# Mutations in a nanobody directed at RepA

An aspartate stands out in the site considered here, its negative charge set among the isoleucine and valine side chains of neighbouring strands and close to a loop bearing two threonines. The target is the replication protein RepA from a Candidatus Woesearchaeota archaeon, possibly one domain of it, and the binder is a 122-residue nanobody.

Target sequence: MPEMQTSMEAVRLNPLIPAYKEKFIKDIKKEDIKLAVSGIIVSKDNGKIVIDDTTGNIPVEIETELEMNKFVRVFGVLIPYDDGFEVQGHIIQDLSELDIEKYMKVKALLQ

Starting nanobody: QVQLQESGGGSVQAGGSLKLSCAASGRTDNIVAIGWFRQAPGQDREFVATILWAGLPRYADSVKGRFTISRDNAKNTGYLQMNSLKPEDTAVYYCAARDPYTYYRGGGYGYWGQGTQVTVSS

Predicted structure:
């Protein structure tokens, strides 16, 4: 891929798509639209997972080969309900090779 | 079914330490989180700490920096190391566990131990 061509193209085509907001589950609000959440897969069933970041848990609609107990980051769109939230997942990253506690501490400092 | 058994409670003077254990038996392959809760007489049960089986801990503000939760997945055992104990920490401490089914239904902790008494004298 010609990276230098794409660098000039990227500036000229600078995307207007809002960046995903990194959130702890406890801090999710109905006004959030595109978000990223990181946590442990604690349940998996038929195109849906539940992730838990110890501040809360949230269902995510996403197909994935990743198994329970993996540490993941999910990017998606918030779906608010009267009694909670769900994420329509677009991207899931396996972060299990990272130091999970350090990752979550850095995340807390950058909030 | 999962059975939880706490141990390690007892009496100590303020400033002392205790280590609680929570041994899980039965269908332990389904455990995804261990939690510790406590209840003093005349008070509601309160959250103390939780650890996801993959190793991510969280603490109540009242114990942060003094208590450390850990787990040994090979022994199906969770631990709560309690340092710098204060009389306010006096309570019955309960171990609790979650499985994927309780998360799917949006429930809380589905399995509870019988509790172990911790008494901290001034």
């Amino acid at each position: 891929m010609p990276e230098m061509q794409t660098s000039m193209e990227a500036v000229r085509l600078n995307p207007l798509i809002p960046a995903y907001k990194e959130k702890f589950i406890k801090d999710i609000k109905k006004e959030d639209i595109k978000l990223a959440v990181s946590g442990i897969i604690v349940s998996k069933d038929n195109g849906k997972i539940v992730i838990d970041d110890t501040t809360g848990n949230i269902p995510v609609e996403i197909e994935t080969e990743l198994e329970m107990n993996k540490f993941v980051r999910v990017f998606g769109v918030l779906i608010p309900y009267d009694d909670g939230f769900e994420v329509q997942g677009h991207i899931i990253q396996d972060l299990s090779e990272l130091d999970i506690e350090k990752y979550m501490k850095v995340k807390a400092l950058l909030q | 079914q999962v059975q939880l058994q706490e141990s390690g409670g007892g009496s100590v003077q303020a400033g002392g330490s205790l280590k609680l254990s929570c041994a899980a038996s039965g269908r332990t392959d389904n455990i995804v989180a261990i939690g510790w809760f406590r209840q003093a007489p005349g008070q509601d049960r309160e959250f103390v700490a939780t650890i996801l089986w993959a190793g991510l801990p969280r603490y109540a503000d009242s114990v942060k920096g003094r208590f450390t939760i850990s787990r040994d997945n090979a022994k199906n055992t969770g631990y709560l190391q309690m340092n710098s104990l204060k009389p306010e920490d006096t309570a019955v401490y309960y171990c609790a566990a979650r499985d994927p089914y309780t998360y799917y239904r949006g429930g809380g902790y589905g399995y509870w131990g019988q509790g172990t008494q911790v008494t901290v004298s001034s």

Nothing here is measured in a laboratory: the structures are computed, and each effect is judged from the modelled interface. Numbering is sequential along each chain and follows no antibody scheme. Each design is made from, and compared with, the running best, initially the starting nanobody.

## p.Leu56Asp

The predicted effect of p.Leu56Asp is strongly negative. The binder's Leu56, in CDR2, lies against target Asp53, Thr54, Ile100 and Met104, whereas the mutant cannot be placed reliably. A carboxylate probably suits neither the hydrophobic side chains nor the neighbouring acid.

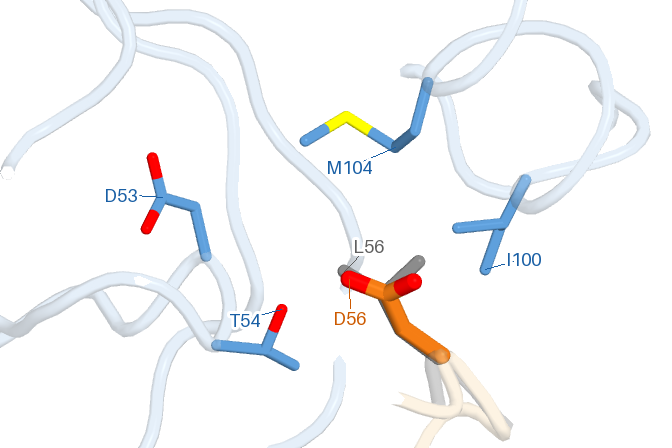
p.Leu56Asp overlaid on the earlier pose near target Asp53, Thr54, Ile100 and Met104, with the old side chain gray, the new one orange and target residues blue. These views use one predicted model apiece and draw its polar contacts as dashes; the text goes by what most predictions agree on, which may be fewer bonds.

## p.Leu52Asn

With p.Leu52Asn, the nanobody is expected to be a much weaker binder. Its CDR2 residue Leu52 rests on target Ile40, Asp52 and Thr54, and no dependable binding mode remains after the mutation. Asparagine is similar in size but polar, which suggests that nonpolar packing matters here.

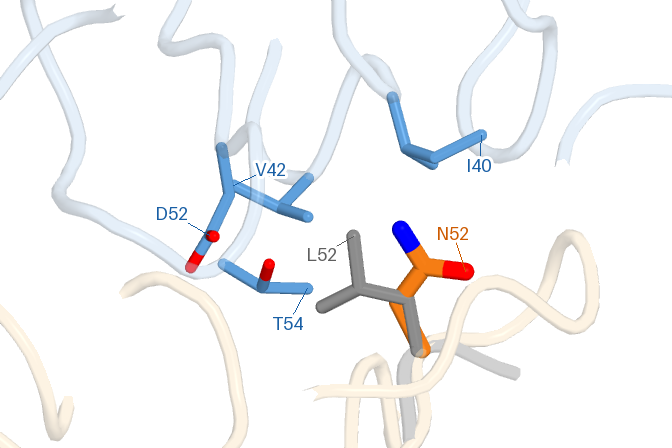
p.Leu52Asn overlaid on the earlier pose, with target Ile40, Val42, Asp52 and Thr54.

## p.Val32Asp

Predicted affinity decreases sharply with p.Val32Asp. The binder's Val32, in CDR1, meets target Val42 in a simple hydrophobic contact. Aspartate would have to shed water against that nonpolar side chain, a plausible reason why the mutant's position is uncertain.

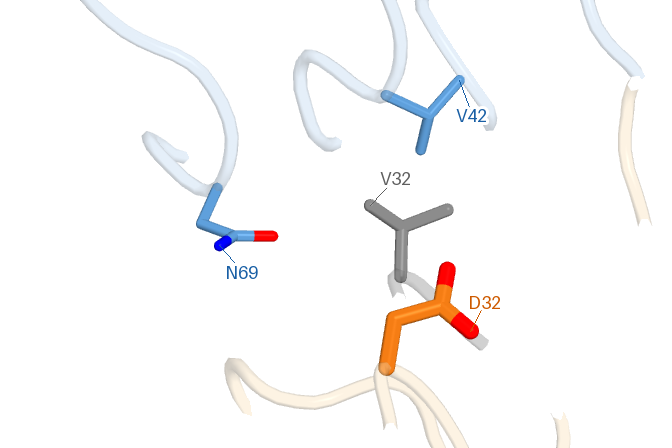
p.Val32Asp beside target Val42 and Asn69.

## p.Tyr103Ile/p.Tyr104His

The double mutant p.Tyr103Ile/p.Tyr104His is predicted to bind far worse. In CDR3, Tyr103 covers target Val42, Val50, Asp52 and Asn57 and hydrogen-bonds to that aspartate, while Tyr104 only grazes target Ser43 and Asp45. No trustworthy complex emerges. Losing the ring and hydroxyl of Tyr103 is a likely cause, but the two mutations cannot be separated.

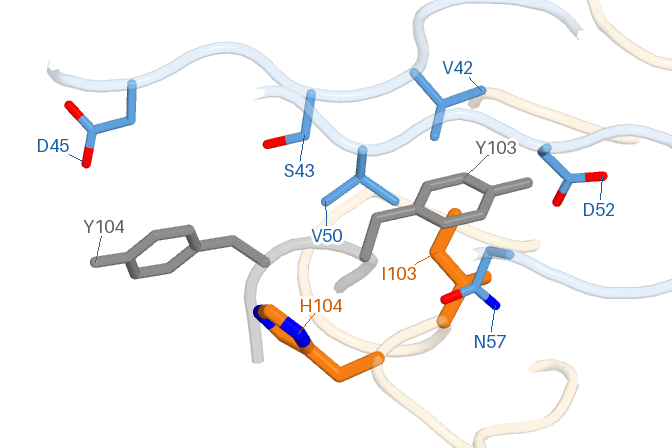
p.Tyr103Ile/p.Tyr104His with target Val42, Ser43, Asp45, Val50, Asp52 and Asn57.

## p.Pro100Asn

The modelled interface deteriorates with p.Pro100Asn. The binder's Pro100, in CDR3, touches target Ser43 and Met68 and makes a backbone hydrogen bond to the serine; the asparagine design has no well-defined placement. Proline restricts the backbone and may hold the loop in a useful shape.

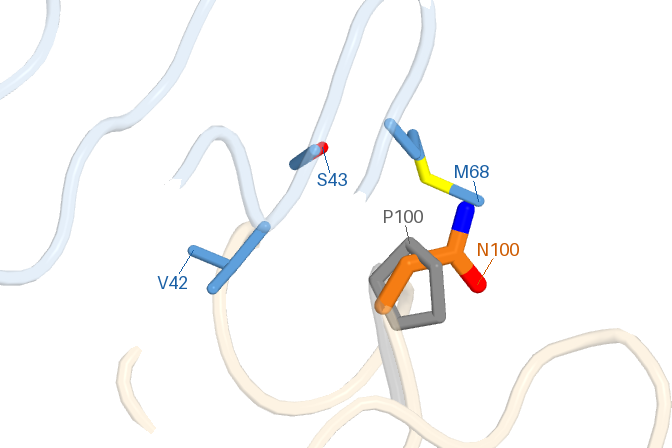
p.Pro100Asn near target Val42, Ser43 and Met68.

## p.Val32Ile

A weaker binder is expected from p.Val32Ile. Isoleucine keeps the hydrophobic character with which the binder's Val32 meets target Val42, yet the complex becomes uncertain. The space may be too tight for an extra carbon.

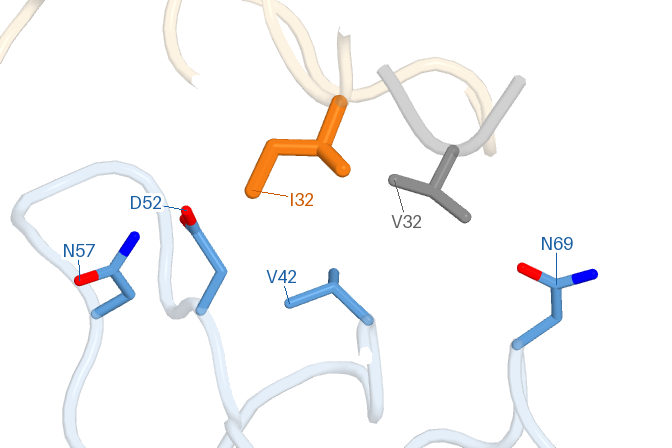
p.Val32Ile amid target Val42, Asp52, Asn57 and Asn69.

## p.Ala54Ser/p.Arg58Lys

For p.Ala54Ser/p.Arg58Lys, the predicted effect is strongly negative. In CDR2, Ala54 touches target Ile40, and Arg58 lies along target Thr54 and Thr55, hydrogen-bonding to the backbone of the former. The mutant is not convincingly positioned. Serine adds a hydroxyl and lysine keeps the charge with fewer hydrogen-bond donors, but this design alone cannot apportion the loss.

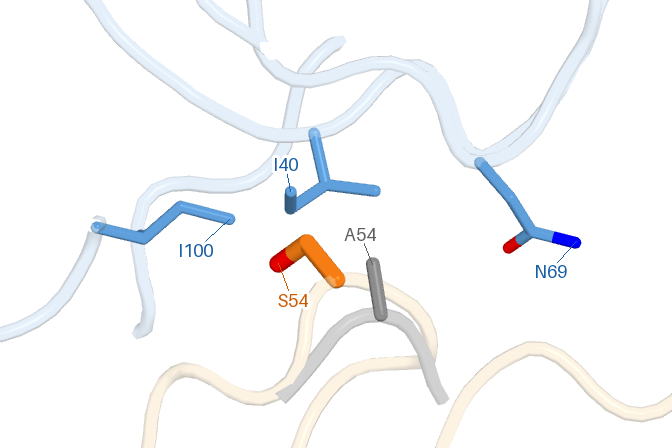
p.Ala54Ser overlaid on the earlier pose, with target Ile40, Asn69 and Ile100.

## p.Pro100Tyr

The p.Pro100Tyr design is predicted to bind much worse. The compact proline of the binder sits against target Ser43 and Met68, while tyrosine yields no reliable arrangement. It probably both loosens the backbone and adds more bulk than fits.

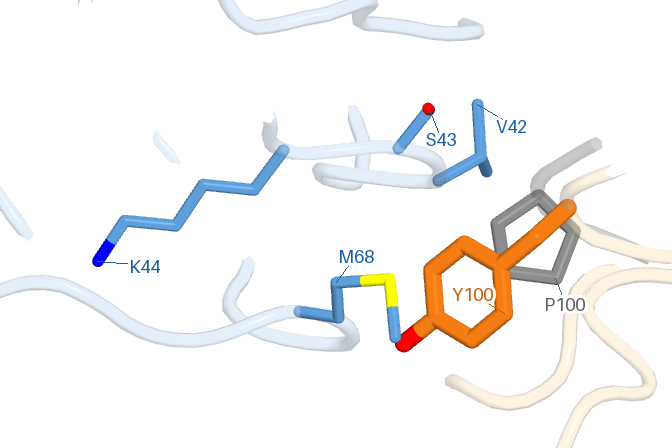
p.Pro100Tyr overlaid on the earlier pose, with target Val42, Ser43, Lys44 and Met68.

## p.Arg58Gln

Predicted affinity is essentially unchanged by p.Arg58Gln. Glutamine retains the packing and the hydrogen bond to the backbone of target Thr54 but loses Thr55, while the binder's Leu56 gains contact with target Ile40. The hydrogen bond therefore seems to matter more than the charge. The starting nanobody remains the running best.

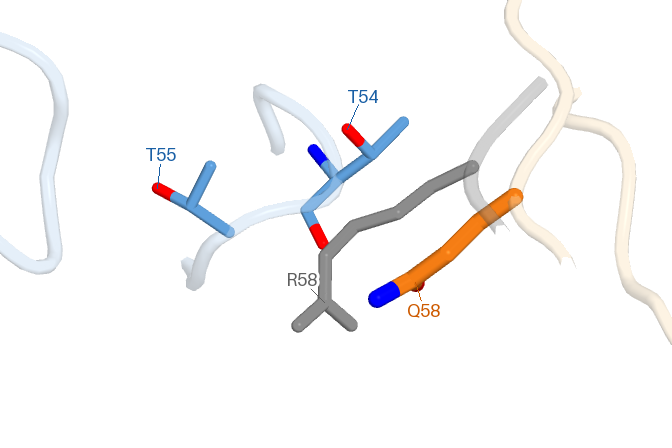
p.Arg58Gln beside target Thr54 and Thr55.

## p.Leu56Asn/p.Arg58His

The modelled interface deteriorates severely with p.Leu56Asn/p.Arg58His, and no credible complex is found. Asparagine removes the binder's nonpolar cover over target Ile100 and Met104, and histidine may not reach the backbone of target Thr54 as arginine and glutamine do. Either could be responsible.

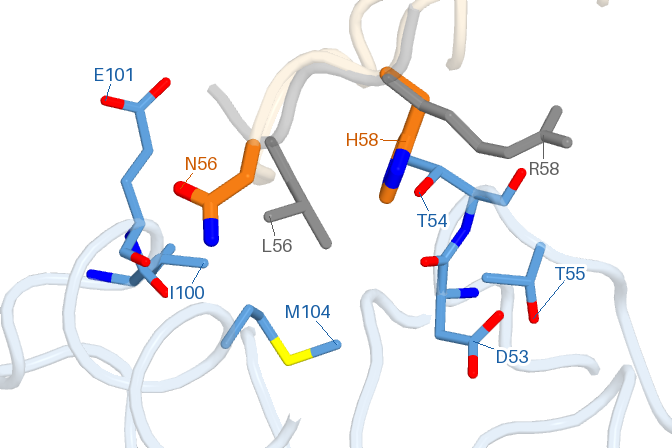
p.Leu56Asn/p.Arg58His overlaid on the earlier pose, with target Asp53, Thr54, Thr55, Ile100, Glu101 and Met104.

## p.Ala54Ser

On its own, p.Ala54Ser increases predicted affinity, and this design becomes the running best. Serine still touches target Ile40, but the nanobody shifts. Its Arg58 gains a further hydrogen bond to target Thr54, and its CDR3 residue Arg98 forms a salt bridge with target Asp52 and rests on Gly56. Meanwhile the binder's Leu56, Pro100 and Tyr103 leave target Met104, Met68 and Val42, respectively.

The gain probably comes from these new polar interactions. The earlier loss with p.Ala54Ser/p.Arg58Lys now points to the lysine, alone or in combination.

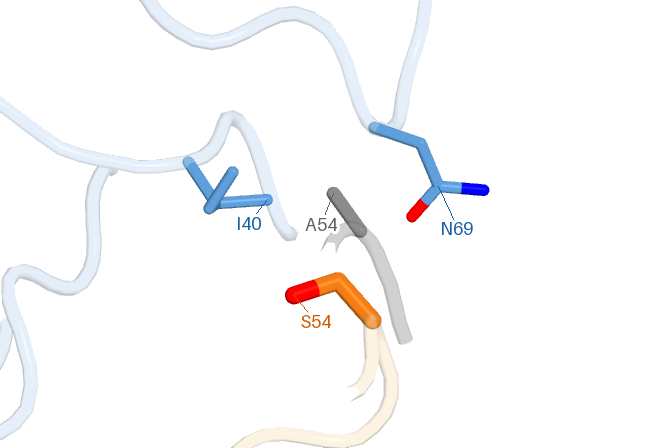
p.Ala54Ser near target Ile40 and Asn69.

## p.Gly108Ser

A much weaker binder is expected from p.Gly108Ser. The CDR3 residue Gly108 has no consistent contact with the target, so contacts do not explain why the mutant cannot be placed. An effect on loop conformation is possible.

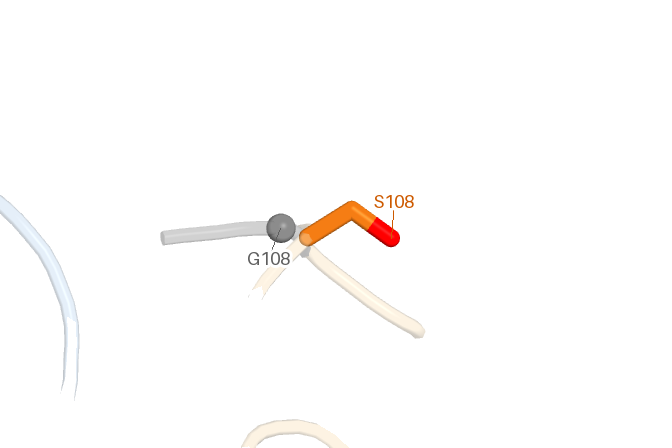
p.Gly108Ser overlaid on the earlier pose, with no target residue close enough to be drawn.

## p.Tyr109Arg

The predicted effect of p.Tyr109Arg is large and negative. Tyr109, in CDR3, only brushes target Thr54, too little to account for the loss of a defined binding mode. The ring may instead support the nanobody's own loop.

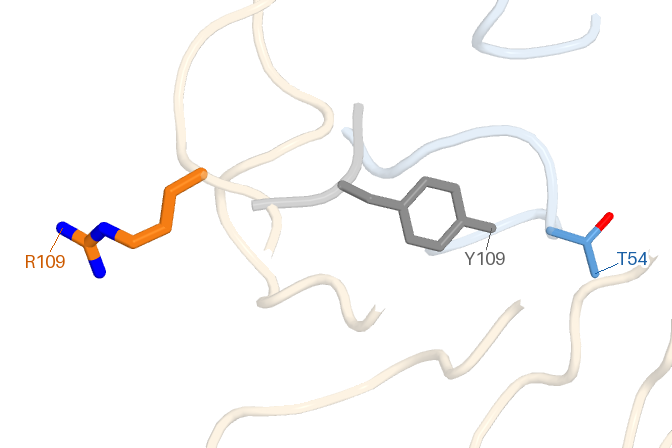
p.Tyr109Arg overlaid on the earlier pose beside target Thr54.

## p.Val32Leu/p.Gly107His

With p.Val32Leu/p.Gly107His, predicted affinity decreases steeply. The binder's Val32 adjoins target Val42, and Gly107 in CDR3 skims target Thr55 and Gly56; the mutant's placement is unreliable. Both side chains grow, so crowding at either position is plausible, and at position 32 it would agree with the isoleucine result.

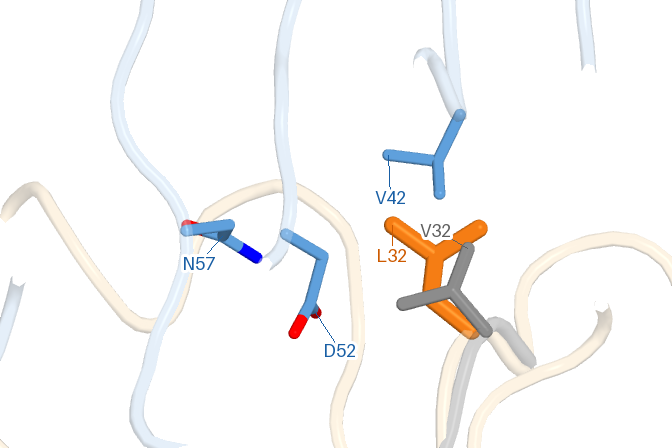
p.Val32Leu overlaid on the earlier pose, with target Val42, Asp52 and Asn57.

## p.Arg105Pro/p.Gly108Ser

The modelled interface improves with p.Arg105Pro/p.Gly108Ser, and both mutations join p.Ala54Ser in the running best. In CDR3, Arg105 lies against target Phe85, but neither Pro105 nor Ser108 touches the target consistently, so direct contacts offer no explanation. Since p.Gly108Ser alone is strongly unfavorable, the proline changes how it is tolerated, perhaps by reshaping the loop. The proline is not tested alone.

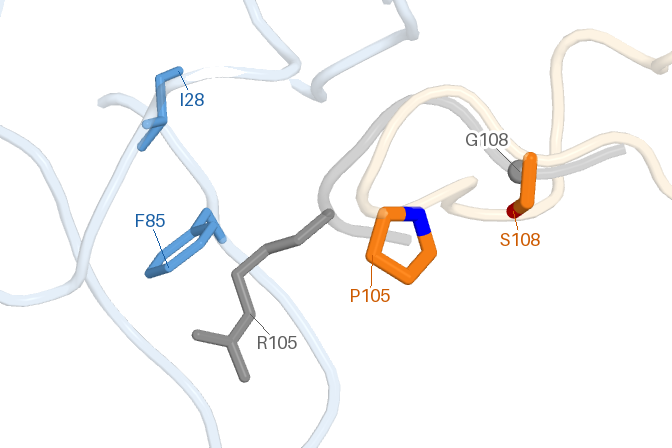
p.Arg105Pro/p.Gly108Ser with target Ile28 and Phe85.

## p.Pro100Leu

The p.Pro100Leu design is predicted to bind worse. In the running best, the binder's Pro100 sits on target Val42 and Ser43, whereas leucine makes only glancing contact with Val42 and Asn57. The binder's Thr102 also loses its backbone hydrogen bond to target Asn57. Together with the asparagine and tyrosine results, this suggests that proline positions the surrounding loop.

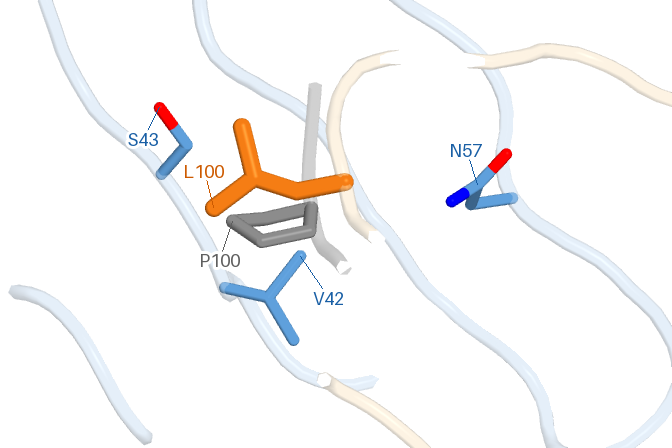
p.Pro100Leu near target Val42, Ser43 and Asn57.

## p.Arg58Val/p.Tyr103Leu

A far weaker binder is expected from p.Arg58Val/p.Tyr103Leu, which gives no dependable complex. The valine side chain cannot reproduce the hydrogen bonds from the binder's Arg58 to target Thr54. Leucine lacks the flat ring of the binder's Tyr103, which now lies on target Gly84 and Phe85. Both losses may contribute.

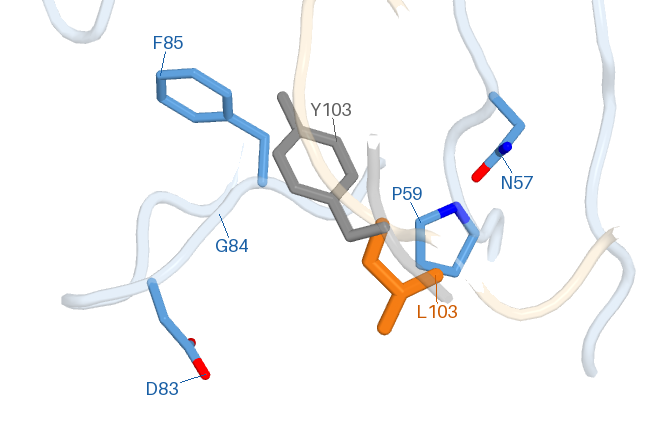
p.Tyr103Leu with target Asn57, Pro59, Asp83, Gly84 and Phe85.

## p.Pro57Thr

The predicted effect of p.Pro57Thr is positive, and the mutation is carried into the running best. Pro57, in CDR2, presses on target Glu101, while threonine only lightly touches that residue and target Thr54. The binder's Val32 gains contact with target Asp52, and its Leu56 loses contact with Glu101. These small changes do not clearly explain the gain, although a freer backbone may let CDR2 settle better.

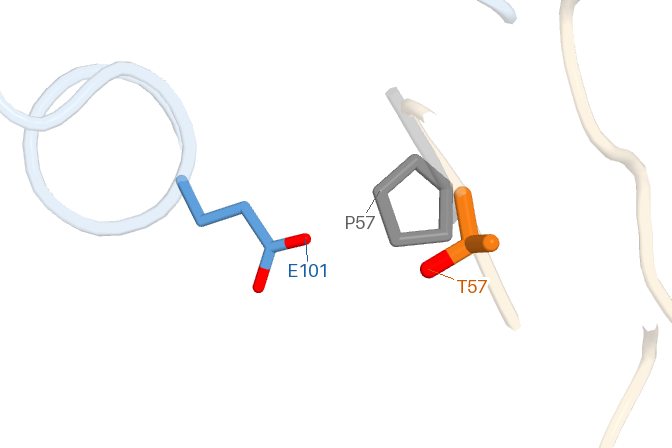
p.Pro57Thr beside target Glu101.

## p.Leu52Arg

Predicted affinity decreases greatly with p.Leu52Arg. The binder's Leu52 fits against target Ile40, Asp52 and Thr54, and the arginine design has no convincing placement despite the nearby acid. As with asparagine, the likely problem is a polar group where nonpolar packing is needed, here compounded by length.

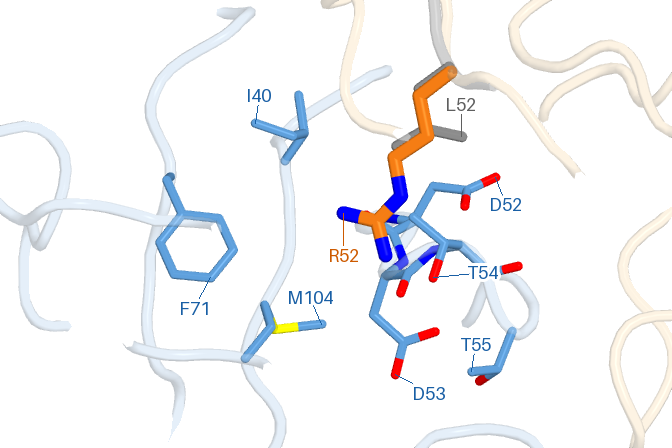
p.Leu52Arg overlaid on the earlier pose, with target Ile40, Asp52, Thr54 and their neighbours.

## The resulting nanobody

The best design overall carries p.Ala54Ser/p.Pro57Thr/p.Arg105Pro/p.Gly108Ser. It is predicted to bind far better than the starting nanobody, and its interface is modelled with confidence.

Final sequence: QVQLQESGGGSVQAGGSLKLSCAASGRTDNIVAIGWFRQAPGQDREFVATILWSGLTRYADSVKGRFTISRDNAKNTGYLQMNSLKPEDTAVYYCAARDPYTYYPGGSYGYWGQGTQVTVSS

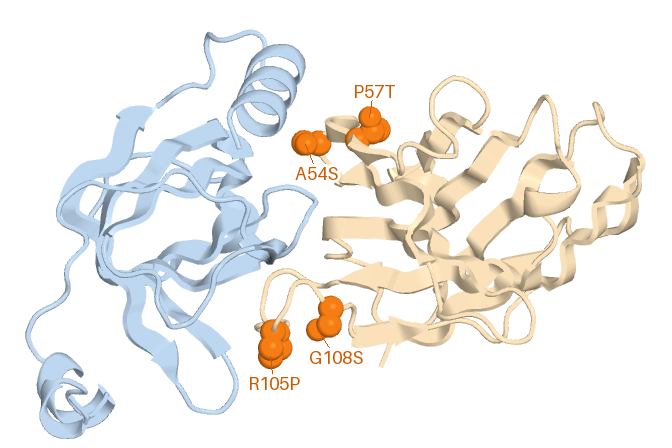
The whole final complex, with the target pale blue, the binder pale orange and side chains that differ from the start as orange spheres.

## What the predictions favor

Against the target's strands, the predictions favor closely fitting nonpolar side chains: the binder's Val32 and Pro100 on target Val42, and its Leu52 on target Ile40, Asp52 and Thr54. The binder's Leu56 adds nonpolar contact with Ile100 in a target helix.

Polar interactions complete the site. Target Asp52 pairs with the binder's Arg98, and target Thr54 favors a long hydrogen-bond donor at binder position 58, either arginine or, in the starting background, glutamine. Target Asn57 makes backbone hydrogen bonds with the binder's Thr102 and Tyr104. An aromatic residue appears to suit binder position 103, where tyrosine spans target Asn57, Ile58, Pro59, Gly84 and Phe85 and hydrogen-bonds to the backbone of the last, although it is only ever replaced alongside another mutation.

The retained mutations seem to act indirectly, favoring serine at binder position 54, threonine at 57, and Pro105 together with Ser108. The predictions argue against polar or charged residues at binder positions 52 and 56, charge or extra bulk at 32, replacement of Pro100, arginine at 109, and Ser108 without the accompanying proline.